# Notebook: designing a minibinder against a DUF7674 domain protein

The target is a DUF7674 domain-containing protein from unclassified *Mesorhizobium*.

Target sequence: MAAANPTVRSQVGVRGNADAALPRWRELAKAMLPVEFAEASYNSTQHCSIYDFFFTLLPKTRLAHRDNDVDKLGRMHGFAQWAAVHPNKQIWNAAGVAFYEHLFDDDIDADAVMAWISPQVRQTVLGLWQYMLPAERFASVARSAERIPFSHQKECETAIALVAEQGPDR

Starting binder: MPPELSDRERRQLSSALRTLVDQYRDGEDPEGNLESVRNSFYRMRESMSPAVRQSEPFRAMEAFLN

The predicted pose of the binder on its target:
């Protein structure tokens, strides 16, 4: 039997600085990917979670790969990698299970996609791909992860840096 | 008579259910989070085969969320 919803608990009380410094994913998503954030918010409850955002982002990223839209790919993969290495578990877990785990569920070109994923993230999510994919598909993805350089690092970094330069004071 | 799931169908179902549980536990707004999980479940259901939809774990989740 699945667990019942717990009694609502007040969050009033001592808040640590970690909570105040933690996750500003909505601000970043709105700045980097405003169309995708608006779509995810419209298609969900009033409380778009980061899981809802990644569910929206994944098919858009596949479309951007099909179109070879380097600007969108930089924003999409840049955000996903920022999330995947984020210290907050809720942020990095959502990136894993709602985005990276499913990247290769269809027949997308693994070499083309892998060029957008850092070696650190590849290492972190390899187990998710092994779990999800049939043996032959996983072998192909694993070879891509070993052989394909992270050649789009600059595009991912530029996408985040441009948002920081534009700042909310503009 | 329930149909057997292929390996792909079993992995898809297991991944979806685990993800929904993670989404529920990790939500930023506990009161609104169940609505989010319910919406995600119905979105996932649209991509699943009739065999997956007839399976016991899928039906159990559907009953829990309704």
């Amino acid at each position: 039997m699945a667990a019942a919803n717990p009694t609502v608990r007040s969050q009033v009380g001592v808040r640590g600085n970690a909570d105040a410094a933690l996750p500003r994913w909505r601000e970043l998503a709105k700045a980097m990917l405003p169309v995708e954030f608006a779509e995810a918010s419209y298609n969900s409850t009033q409380h778009c979670s980061i899981y809802d955002f990644f569910f929206t982002l994944l098919p858009k990223t596949r479309l951007a790969h099909r179109d070879n839209d380097v600007d969108k790919l930089g924003r999409m993969h840049g955000f996903a990698q920022w999330a995947a290495v984020h210290p907050n578990k809720q942020i990095w877990n959502a990136a894993g299970v709602a985005f990276y785990e499913h990247l290769f569920d269809d027949d997308i070109d693994a070499d083309a996609v892998m060029a957008w994923i850092s070696p650190q993230v590849r290492q972190t999510v390899l187990g998710l791909w092994q779990y999800m994919l049939p043996a032959e598909r996983f072998a192909s993805v694993a070879r891509s992860a070993e052989r394909i350089p992270f050649s789009h690092q600059k595009e991912c970094e530029t996408a985040i840096a441009l948002v920081a330069e534009q700042g909310p004071d503009r | 008579m329930p149909p057997e799931l292929s390996d792909r169908e079993r992995r898809q179902l297991s991944s979806a259910l685990r993800t929904l549980v993670d989404q529920y536990r990790d939500g930023e707004d506990p009161e609104g989070n169940l609505e989010s999980v319910r919406n995600s479940f119905y979105r996932m259901r649209e991509s699943m085969s009739p065999a997956v939809r007839q399976s016991e774990p899928f039906r159990a989740m559907e009953a829990f969320l309704n």

Every structure here, and every call of better or worse binding, was computed; none was checked by measurement.

## 1. S40T and M44I

The first mutant carried two swaps in binder helix 2, S40T and M44I. It is predicted to stabilize the complex by a wide margin, and it became the baseline.

S40 had hydrogen-bonded to the target's D52 and packed against its F55. T40 kept both contacts and added a hydrogen bond from its own backbone to D52. At position 44, isoleucine replaced methionine against F55, one hydrophobic side chain for another. Elsewhere, binder R43 came to rest on D52 and D26 on K89, while S36 lost its hydrogen bond to D52. A likely reason for the gain is that threonine keeps serine's hydroxyl and adds a little hydrophobic bulk beside F55, but the two swaps were not separated.

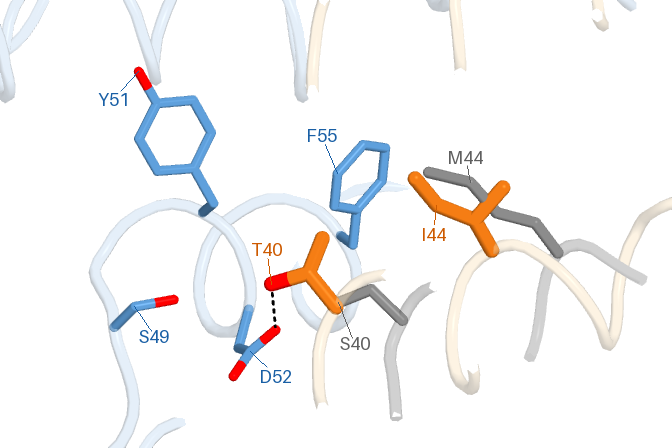
*Binder swaps S40T and M44I near target residues S49, Y51, D52 and F55; the old side chains are gray, the new ones orange and the target's residues blue. These views use one predicted model apiece and draw its polar contacts as dashes; only those that persist from model to model count as bonds in the text.*

## 2. Q23D, G32N and M48L

This mutant combined Q23D in helix 1 with G32N and M48L, both in loops. It ranks better than the baseline, a plain gain rather than a large one, and it was carried forward.

Q23 had hydrogen-bonded to the target's S49 and packed on Y51, and D23 did the same. G32 had made no lasting contact, whereas N32 lay against Q46. Position 48 touched nothing before or after. Nearby, binder D22 and D26 gained contacts with Y51, at the cost of R11's contacts with M132 and L133 and S15's hydrogen bond to H102. The new asparagine side chain may have helped simply by giving the loop something to touch Q46 with, though the contacts do not settle which swap mattered.

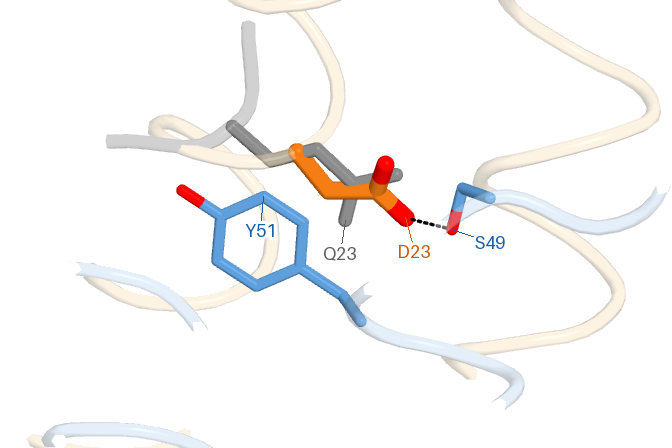
*Binder swap Q23D beside target residues S49 and Y51.*

## 3. D22E and N39I

Here D22E in helix 1 was paired with N39I in helix 2. The mutant is predicted to destabilize the complex strongly, so the baseline stayed.

D22 packed on the target's Y51 and hydrogen-bonded to N93. N39 made only light contact with N43, S44 and D52. The model could not place the mutant reliably, so there are no new contacts to compare. Glutamate keeps the negative charge but is longer, and the extra length may not suit the space by Y51 and N93. The loss of a polar group at position 39 could equally have contributed.

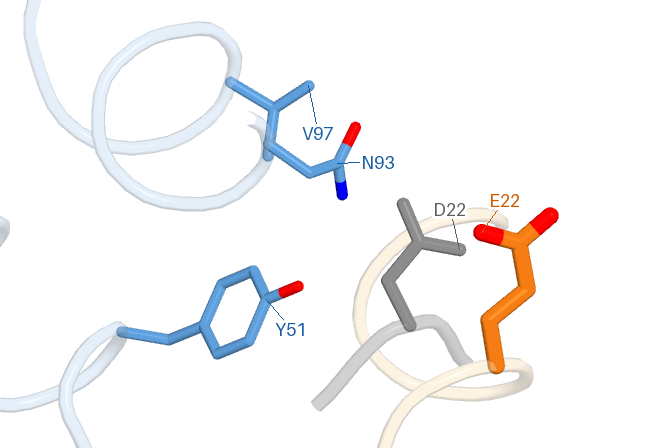
*Binder swap D22E laid onto the earlier design's pose, with target residues Y51, N93 and V97.*

## 4. D23T, E28R and R43N

Three swaps went in together: D23T in helix 1, E28R in the loop after it and R43N in helix 2. The result is predicted to be strongly deleterious, and the baseline was kept.

All three positions were in use. D23 held S49 and Y51, and E28 formed a salt bridge with the target's R26. R43 did the most: a salt bridge with D52, hydrogen bonds to T56 and to the backbone of E39, and packing on F55 and T56. No trustworthy arrangement emerged for the mutant. Charge offers a plausible reason, since E28R sets positive against positive at R26 and R43N removes the partner of D52.

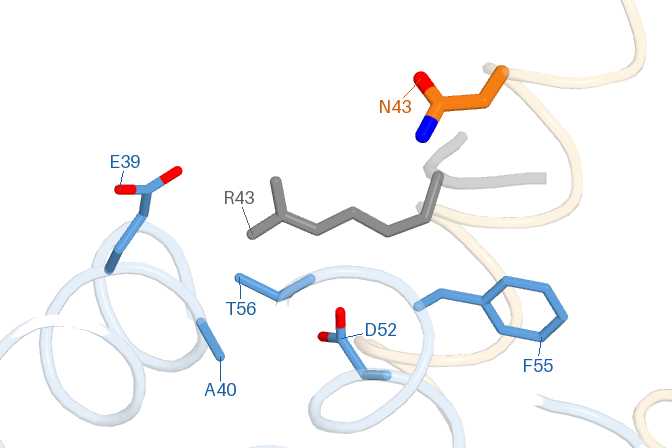
*Binder swap R43N laid onto the earlier design's pose, with target residues E39, A40, D52, F55 and T56.*

## 5. S36L and E46A

Both swaps, S36L and E46A, fell in helix 2. By the model, this mutant is much less likely to bind than the baseline, which stood.

The old contacts say little about why. S36 only grazed the target's S49, and E46 had no steady contact at all. The mutant's own placement was too uncertain to read. Leucine is larger than serine and cannot hydrogen-bond through its side chain, so it may sit poorly near S49, but this remains a guess.

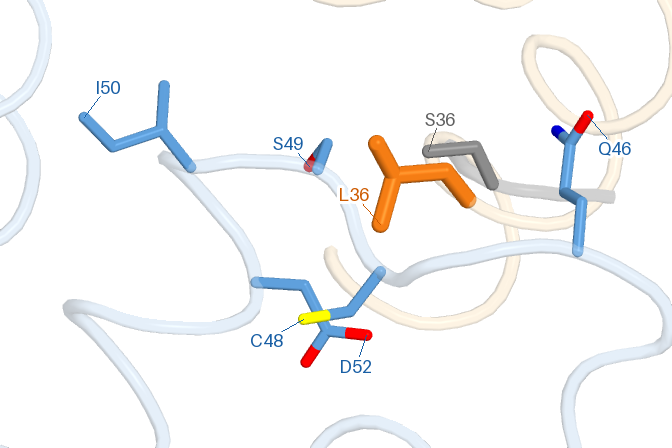
*Binder swap S36L laid onto the earlier design's pose, near target residues Q46, C48, S49, I50 and D52.*

## 6. E4K and S36L

S36L appeared again, now with E4K in the loop ahead of helix 1. The pair is predicted to impair binding severely, leaving the baseline as it was.

E4 had no lasting contact with the target, and S36 had just its slight touch on S49. No dependable pose was available for the new side chains. The poor result again fits a bulky, hydrophobic leucine being unwelcome at 36, yet E4K also reversed a charge, and its share is unknown.

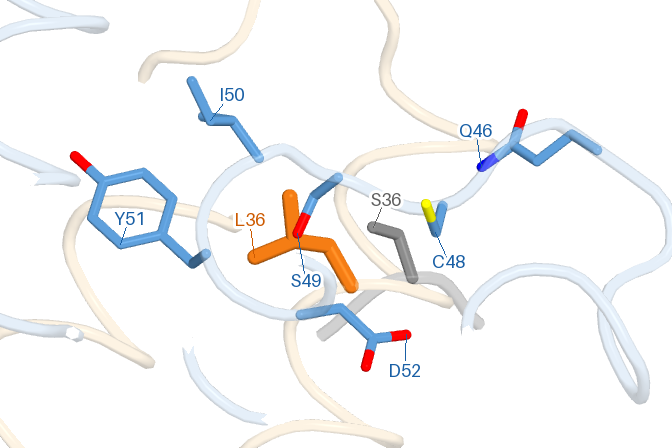
*Binder swap S36L laid onto the earlier design's pose, near target residues Q46, C48, S49, I50, Y51 and D52.*

## 7. S15Y and D23F

Two helix 1 residues were changed to aromatics, S15Y and D23F. The mutant ranks far worse than the baseline, which was retained.

S15 hydrogen-bonded to the target's E101 and packed on M132, while D23 hydrogen-bonded to S49 and packed on Y51. With the swaps made, the model no longer settled on a believable complex. Phenylalanine has no polar group with which to keep the bond to S49, and tyrosine is much larger than the serine it replaced; either could account for the drop.

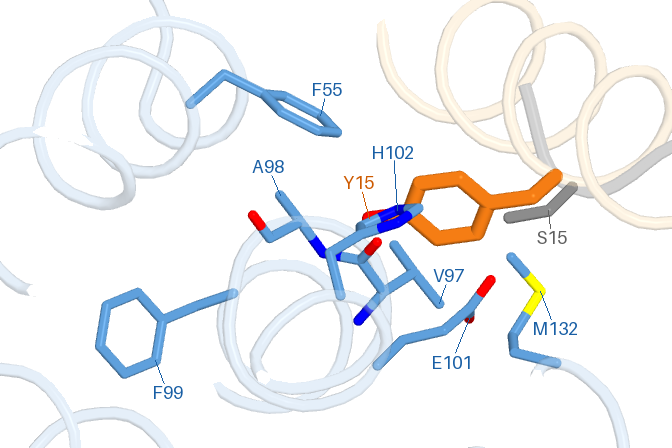
*Binder swap S15Y laid onto the earlier design's pose, with target residues F55, V97, A98, F99, E101, H102 and M132.*

## 8. R18W, D22W and D23L

This mutant changed three charged residues of helix 1: R18W, D22W and D23L. It is predicted to destabilize the complex by a large margin, and the baseline did not move.

R18 touched the target's N93 and V97 only lightly. D22 packed on Y51 and bonded to N93, and D23 served S49 and Y51. None of the replacements could be positioned with confidence. Two large tryptophans and a leucine probably crowd a stretch where short acids had made polar contacts, but the three swaps cannot be told apart.

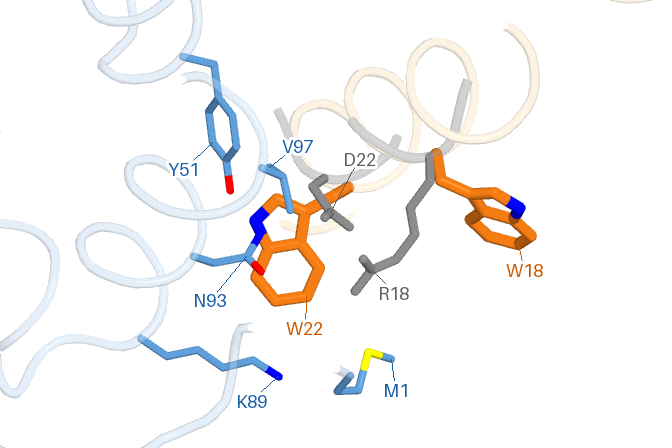
*Binder swaps R18W and D22W laid onto the earlier design's pose, with target residues M1, Y51, K89, N93 and V97.*

## 9. Q12R and S36L

Q12R in helix 1 came together with S36L in helix 2. The outcome is predicted to be highly deleterious, and the baseline held.

Neither position carried much: Q12 brushed the target's M132, and S36 brushed S49. The mutant gave no reliable contacts to set against these. So slight an interface role does not explain so large a loss. Leucine's bulk at 36 remains a suspect, with the added positive charge at 12 another.

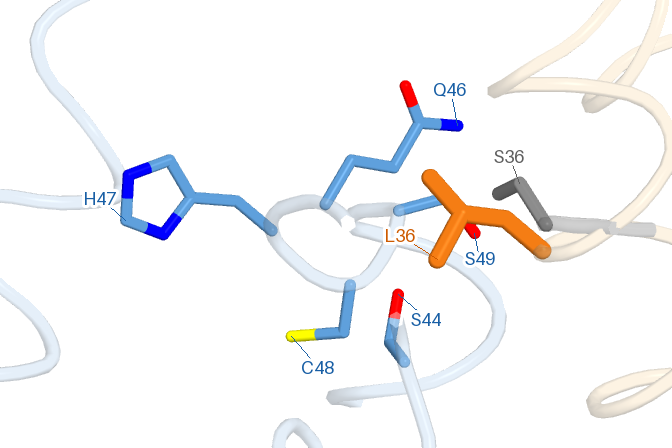
*Binder swap S36L laid onto the earlier design's pose, near target residues S44, Q46, H47, C48 and S49.*

## 10. E35W and R43Y

Two charged residues of helix 2 were replaced by aromatics, E35W and R43Y. The model makes this mutant far less likely to bind, so the baseline remained.

E35 packed on the target's S44 and T45 and hydrogen-bonded to T45, including its backbone. R43 paired with D52 and also reached E39, F55 and T56. The replacements had no confident placement. Tyrosine is uncharged and cannot restore the salt bridge to D52, which may be much of the problem, though E35W also gave up an acid that had been well used.

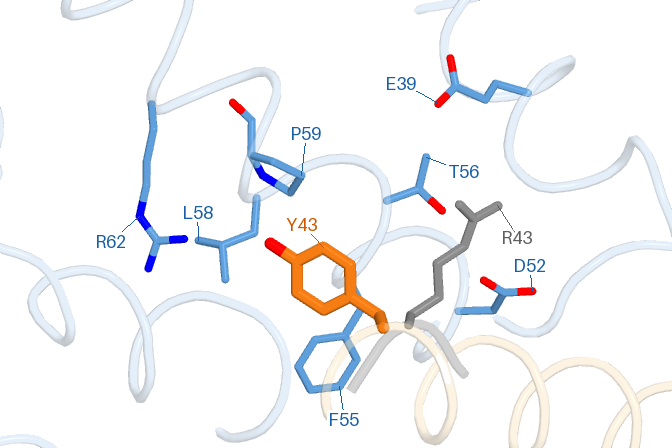
*Binder swap R43Y laid onto the earlier design's pose, with target residues E39, D52, F55, T56, L58, P59 and R62.*

## 11. S15A and D23I

Helix 1 took both swaps, S15A and D23I. The mutant ranks worse than the baseline, a plain loss but not a large one, and was not carried forward.

This time the new contacts could be read. A15 still packed on the target's M132 but lost the hydrogen bond to E101. I23 still packed on Y51 but lost the one to S49. Binder D22 and D26 also let go of Y51, while E35 and T40 gained hydrogen bonds to Q46's backbone and D52. The likeliest reason is that two nonpolar side chains kept the packing but could not replace the polar contacts.

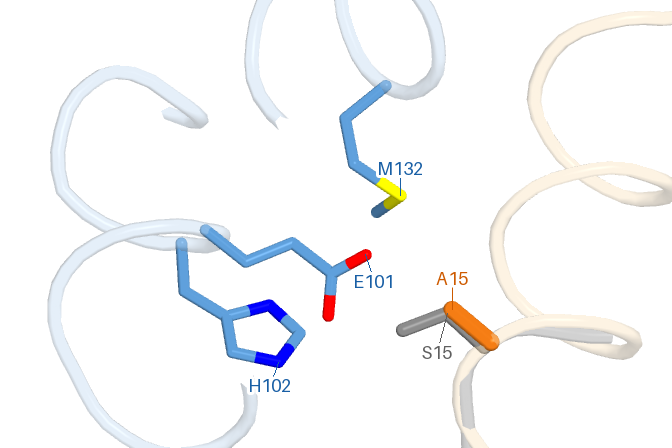
*Binder swap S15A beside target residues E101, H102 and M132.*

## 12. R11H and E28R

R11H in helix 1 was joined by E28R in the loop. Binding is predicted to be greatly impaired, and the baseline was unchanged.

R11 packed on the target's Y131 and hydrogen-bonded to its backbone, and E28 held the salt bridge with R26. Nothing firm can be said of the mutant's contacts. Arginine at 28 would face the target's own R26, so repulsion between like charges is a reasonable explanation, with the shorter histidine at 11 a possible second cause.

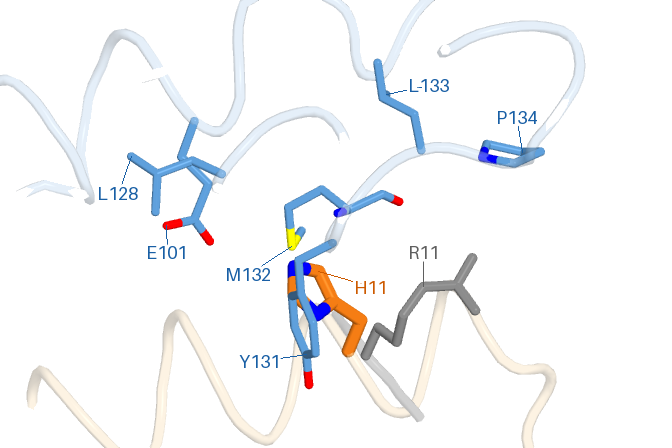
*Binder swap R11H laid onto the earlier design's pose, with target residues E101, L128, Y131, M132, L133 and P134.*

## 13. D23Y and R43I

D23Y in helix 1 and R43I in helix 2 made up this mutant. It is predicted to destabilize the complex markedly, and the baseline was kept.

D23 had bonded to the target's S49 and packed on Y51; R43 had its salt bridge with D52 and its contacts with E39, F55 and T56. The model offered no pose worth interpreting. Isoleucine might still pack on F55, but it has no charge to offer D52, a probable reason for the loss.

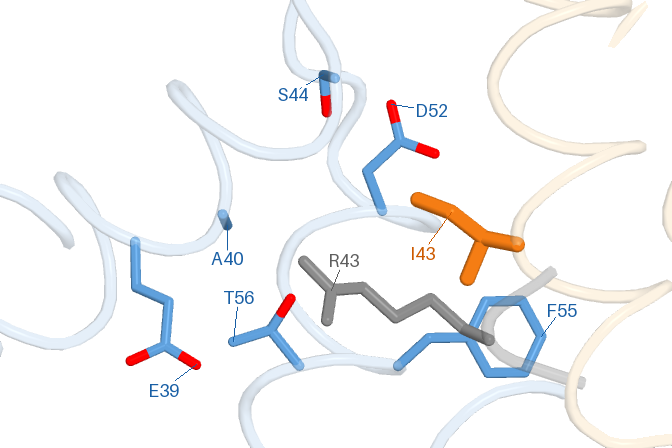
*Binder swap R43I with target residues E39, A40, S44, D52, F55 and T56.*

## 14. R18V, D22N and R43P

Three swaps were combined, R18V and D22N in helix 1 with R43P in helix 2. This mutant ranks much worse, and the baseline stayed in place.

R18 had only light contact with the target's N93 and V97, whereas D22 bonded to N93 and packed on Y51, and R43 gripped D52 and its neighbors. The altered complex was not predicted with confidence. Proline, small and uncharged, cannot supply what arginine gave D52. D22N also removed a charge, so the blame cannot be assigned to one swap.

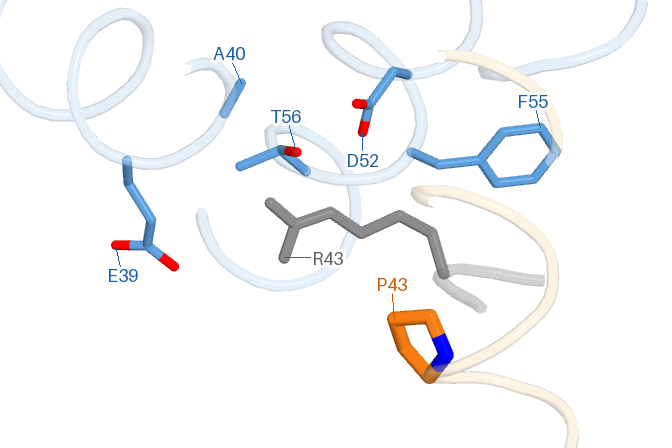
*Binder swap R43P laid onto the earlier design's pose, with target residues E39, A40, D52, F55 and T56.*

## 15. S15H and D23V

Helix 1 received S15H and D23V. The pair is predicted to be strongly deleterious, so the baseline carried on.

H15 looked good by itself: it kept the hydrogen bond to the target's E101 and packed on E101, Y131 and M132. R8 and Q12 also gained contacts with M132. Against that, V23 kept Y51 but lost S49, T19 left F55, and D22 and D26 no longer packed on Y51. Valine's lack of a polar group explains the lost bond to S49, but the contacts do not fully explain so large a fall.

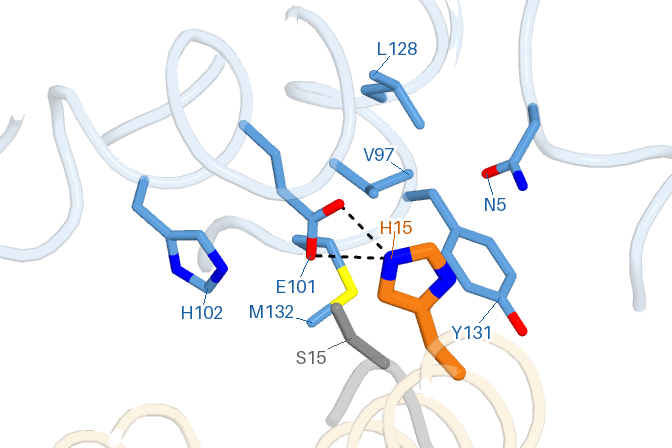
*Binder swap S15H with target residues N5, V97, E101, H102, L128, Y131 and M132.*

## 16. Q12D and I44F

Q12D in helix 1 was tried with I44F in helix 2. By the model, the complex is much less likely to form, and the baseline survived.

Q12 made slight contact with the target's M132, and I44 packed on F55. No confident arrangement replaced them. Phenylalanine is hydrophobic too, so polarity is not the issue at 44; its larger ring may not fit against F55. The new negative charge at 12 is an untested alternative.

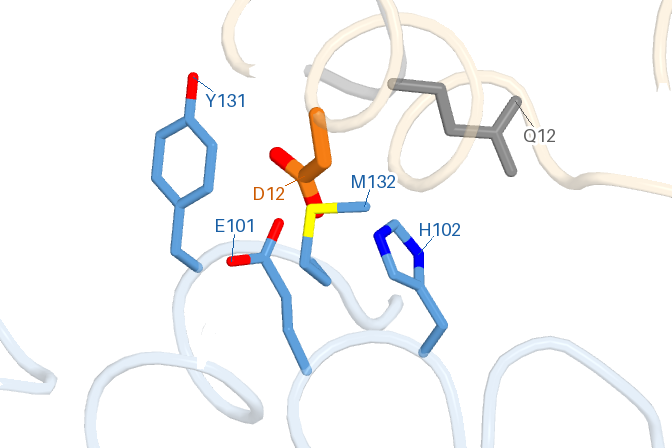
*Binder swap Q12D laid onto the earlier design's pose, with target residues E101, H102, Y131 and M132.*

## 17. D26N and N32G

D26N sat in helix 1, and N32G returned a loop position to its starting residue. The mutant is predicted to impair binding badly, and the baseline was left alone.

D26 hydrogen-bonded to the target's Y51 and packed on Y51 and Q90, while N32 lay on Q46. The mutant's pose was unreliable. Since the starting design was modelled in place with G32, D26N is the stronger suspect, perhaps through its lost charge. Asparagine is still polar and similar in size, however, so the contacts leave much unexplained.

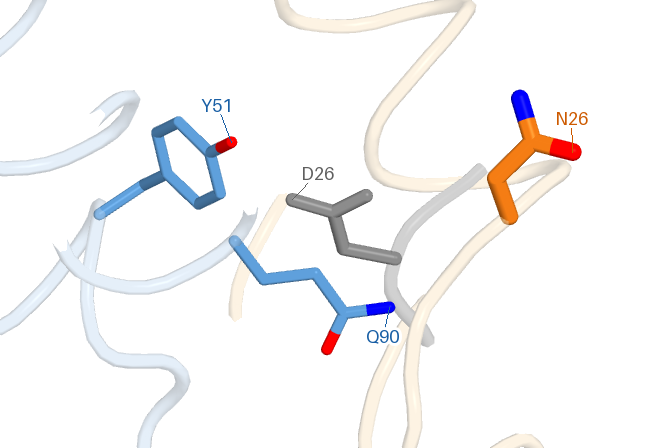
*Binder swap D26N laid onto the earlier design's pose, with target residues Y51 and Q90.*

## 18. T19K and D23M

Both swaps, T19K and D23M, were in helix 1. The mutant ranks far below the baseline, which was not replaced.

T19 packed on the target's F55 and V97, and D23 held S49 and Y51. Their replacements could not be placed dependably. Lysine brings a long, charged side chain to a hydrophobic patch, which probably costs contact there, and methionine cannot renew the hydrogen bond to S49.

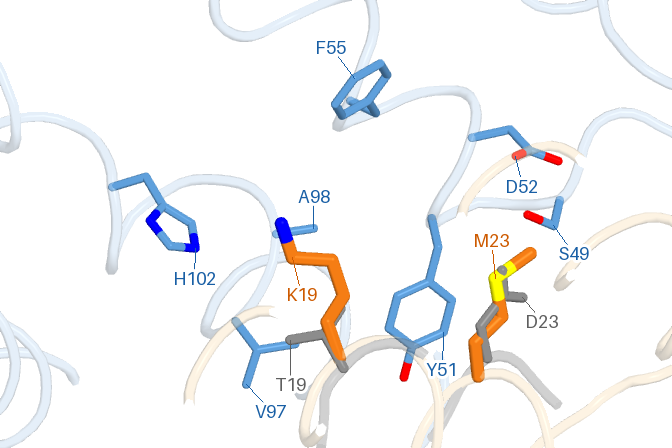
*Binder swaps T19K and D23M with target residues S49, Y51, D52, F55, V97, A98 and H102.*

## 19. R8K and S15V

The swaps here were R8K and S15V, both in helix 1. The complex is predicted to be strongly destabilized, and the baseline was kept.

R8 hydrogen-bonded to the backbone of the target's D105 and packed on P134; S15 bonded to E101 and packed on M132. No clear pose showed what followed. Lysine preserves the positive charge at 8, but valine cannot hydrogen-bond to E101 through its side chain, so S15V gives the simpler explanation.

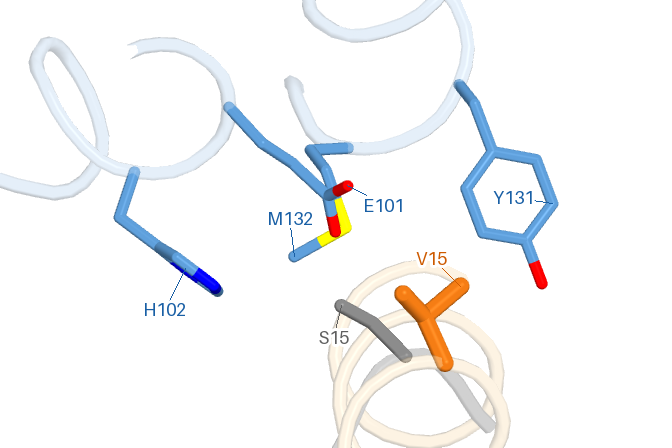
*Binder swap S15V laid onto the earlier design's pose, with target residues E101, H102, Y131 and M132.*

## The best design

The best design overall was the mutant from the second round, carrying S40T, M44I, Q23D, G32N and M48L. It is predicted to bind far better than the starting design, and its modelled interface is confident.

Final binder: MPPELSDRERRQLSSALRTLVDDYRDGEDPENNLESVRNTFYRIRESLSPAVRQSEPFRAMEAFLN

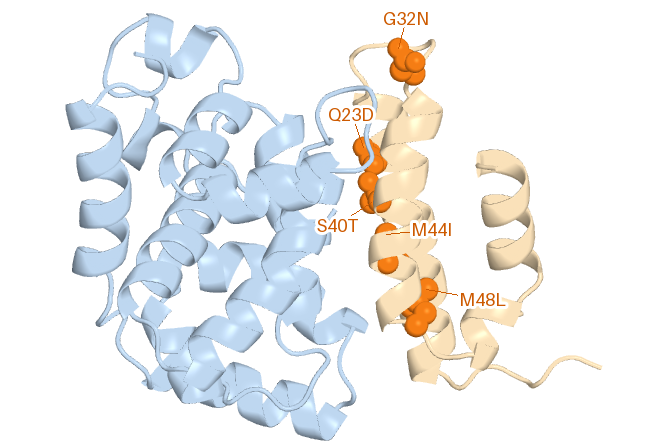
*The whole final complex, with the target pale blue, the binder pale orange and the side chains that differ from the start shown as orange spheres.*

## What this target wants from a binder

The predictions favor a binder that pairs short polar and acidic side chains on helix 1 with an arginine and compact hydrophobic contacts on helix 2. Almost every swap was tested in company, so these lessons are leanings.

On helix 2, R43 looks most valuable. It meets the target's D52, E39, F55 and T56, and asparagine, tyrosine, isoleucine and proline all came with large predicted losses. T40 and I44 suit the area around F55, where a larger phenylalanine at 44 did poorly. An acid at 35 serves T45. Leucine at 36 is best avoided: it fared badly with three different partners, though the contacts do not show why.

On helix 1, the predictions favor aspartate at 22, 23 and 26, around Y51, S49, N93 and Q90. At 23, every replacement for aspartate ranked worse, polar threonine included. Position 15 favors a small polar serine near E101 and M132; alanine went with the mildest loss, and larger side chains with heavier ones. Position 19 should stay small and uncharged beside F55 and V97. Arginines at 8 and 11 reach the backbones of D105 and Y131.

In the loop, an acid at 28 answers the target's R26, and a positive charge there is best avoided. Asparagine at 32 adds a modest contact with Q46.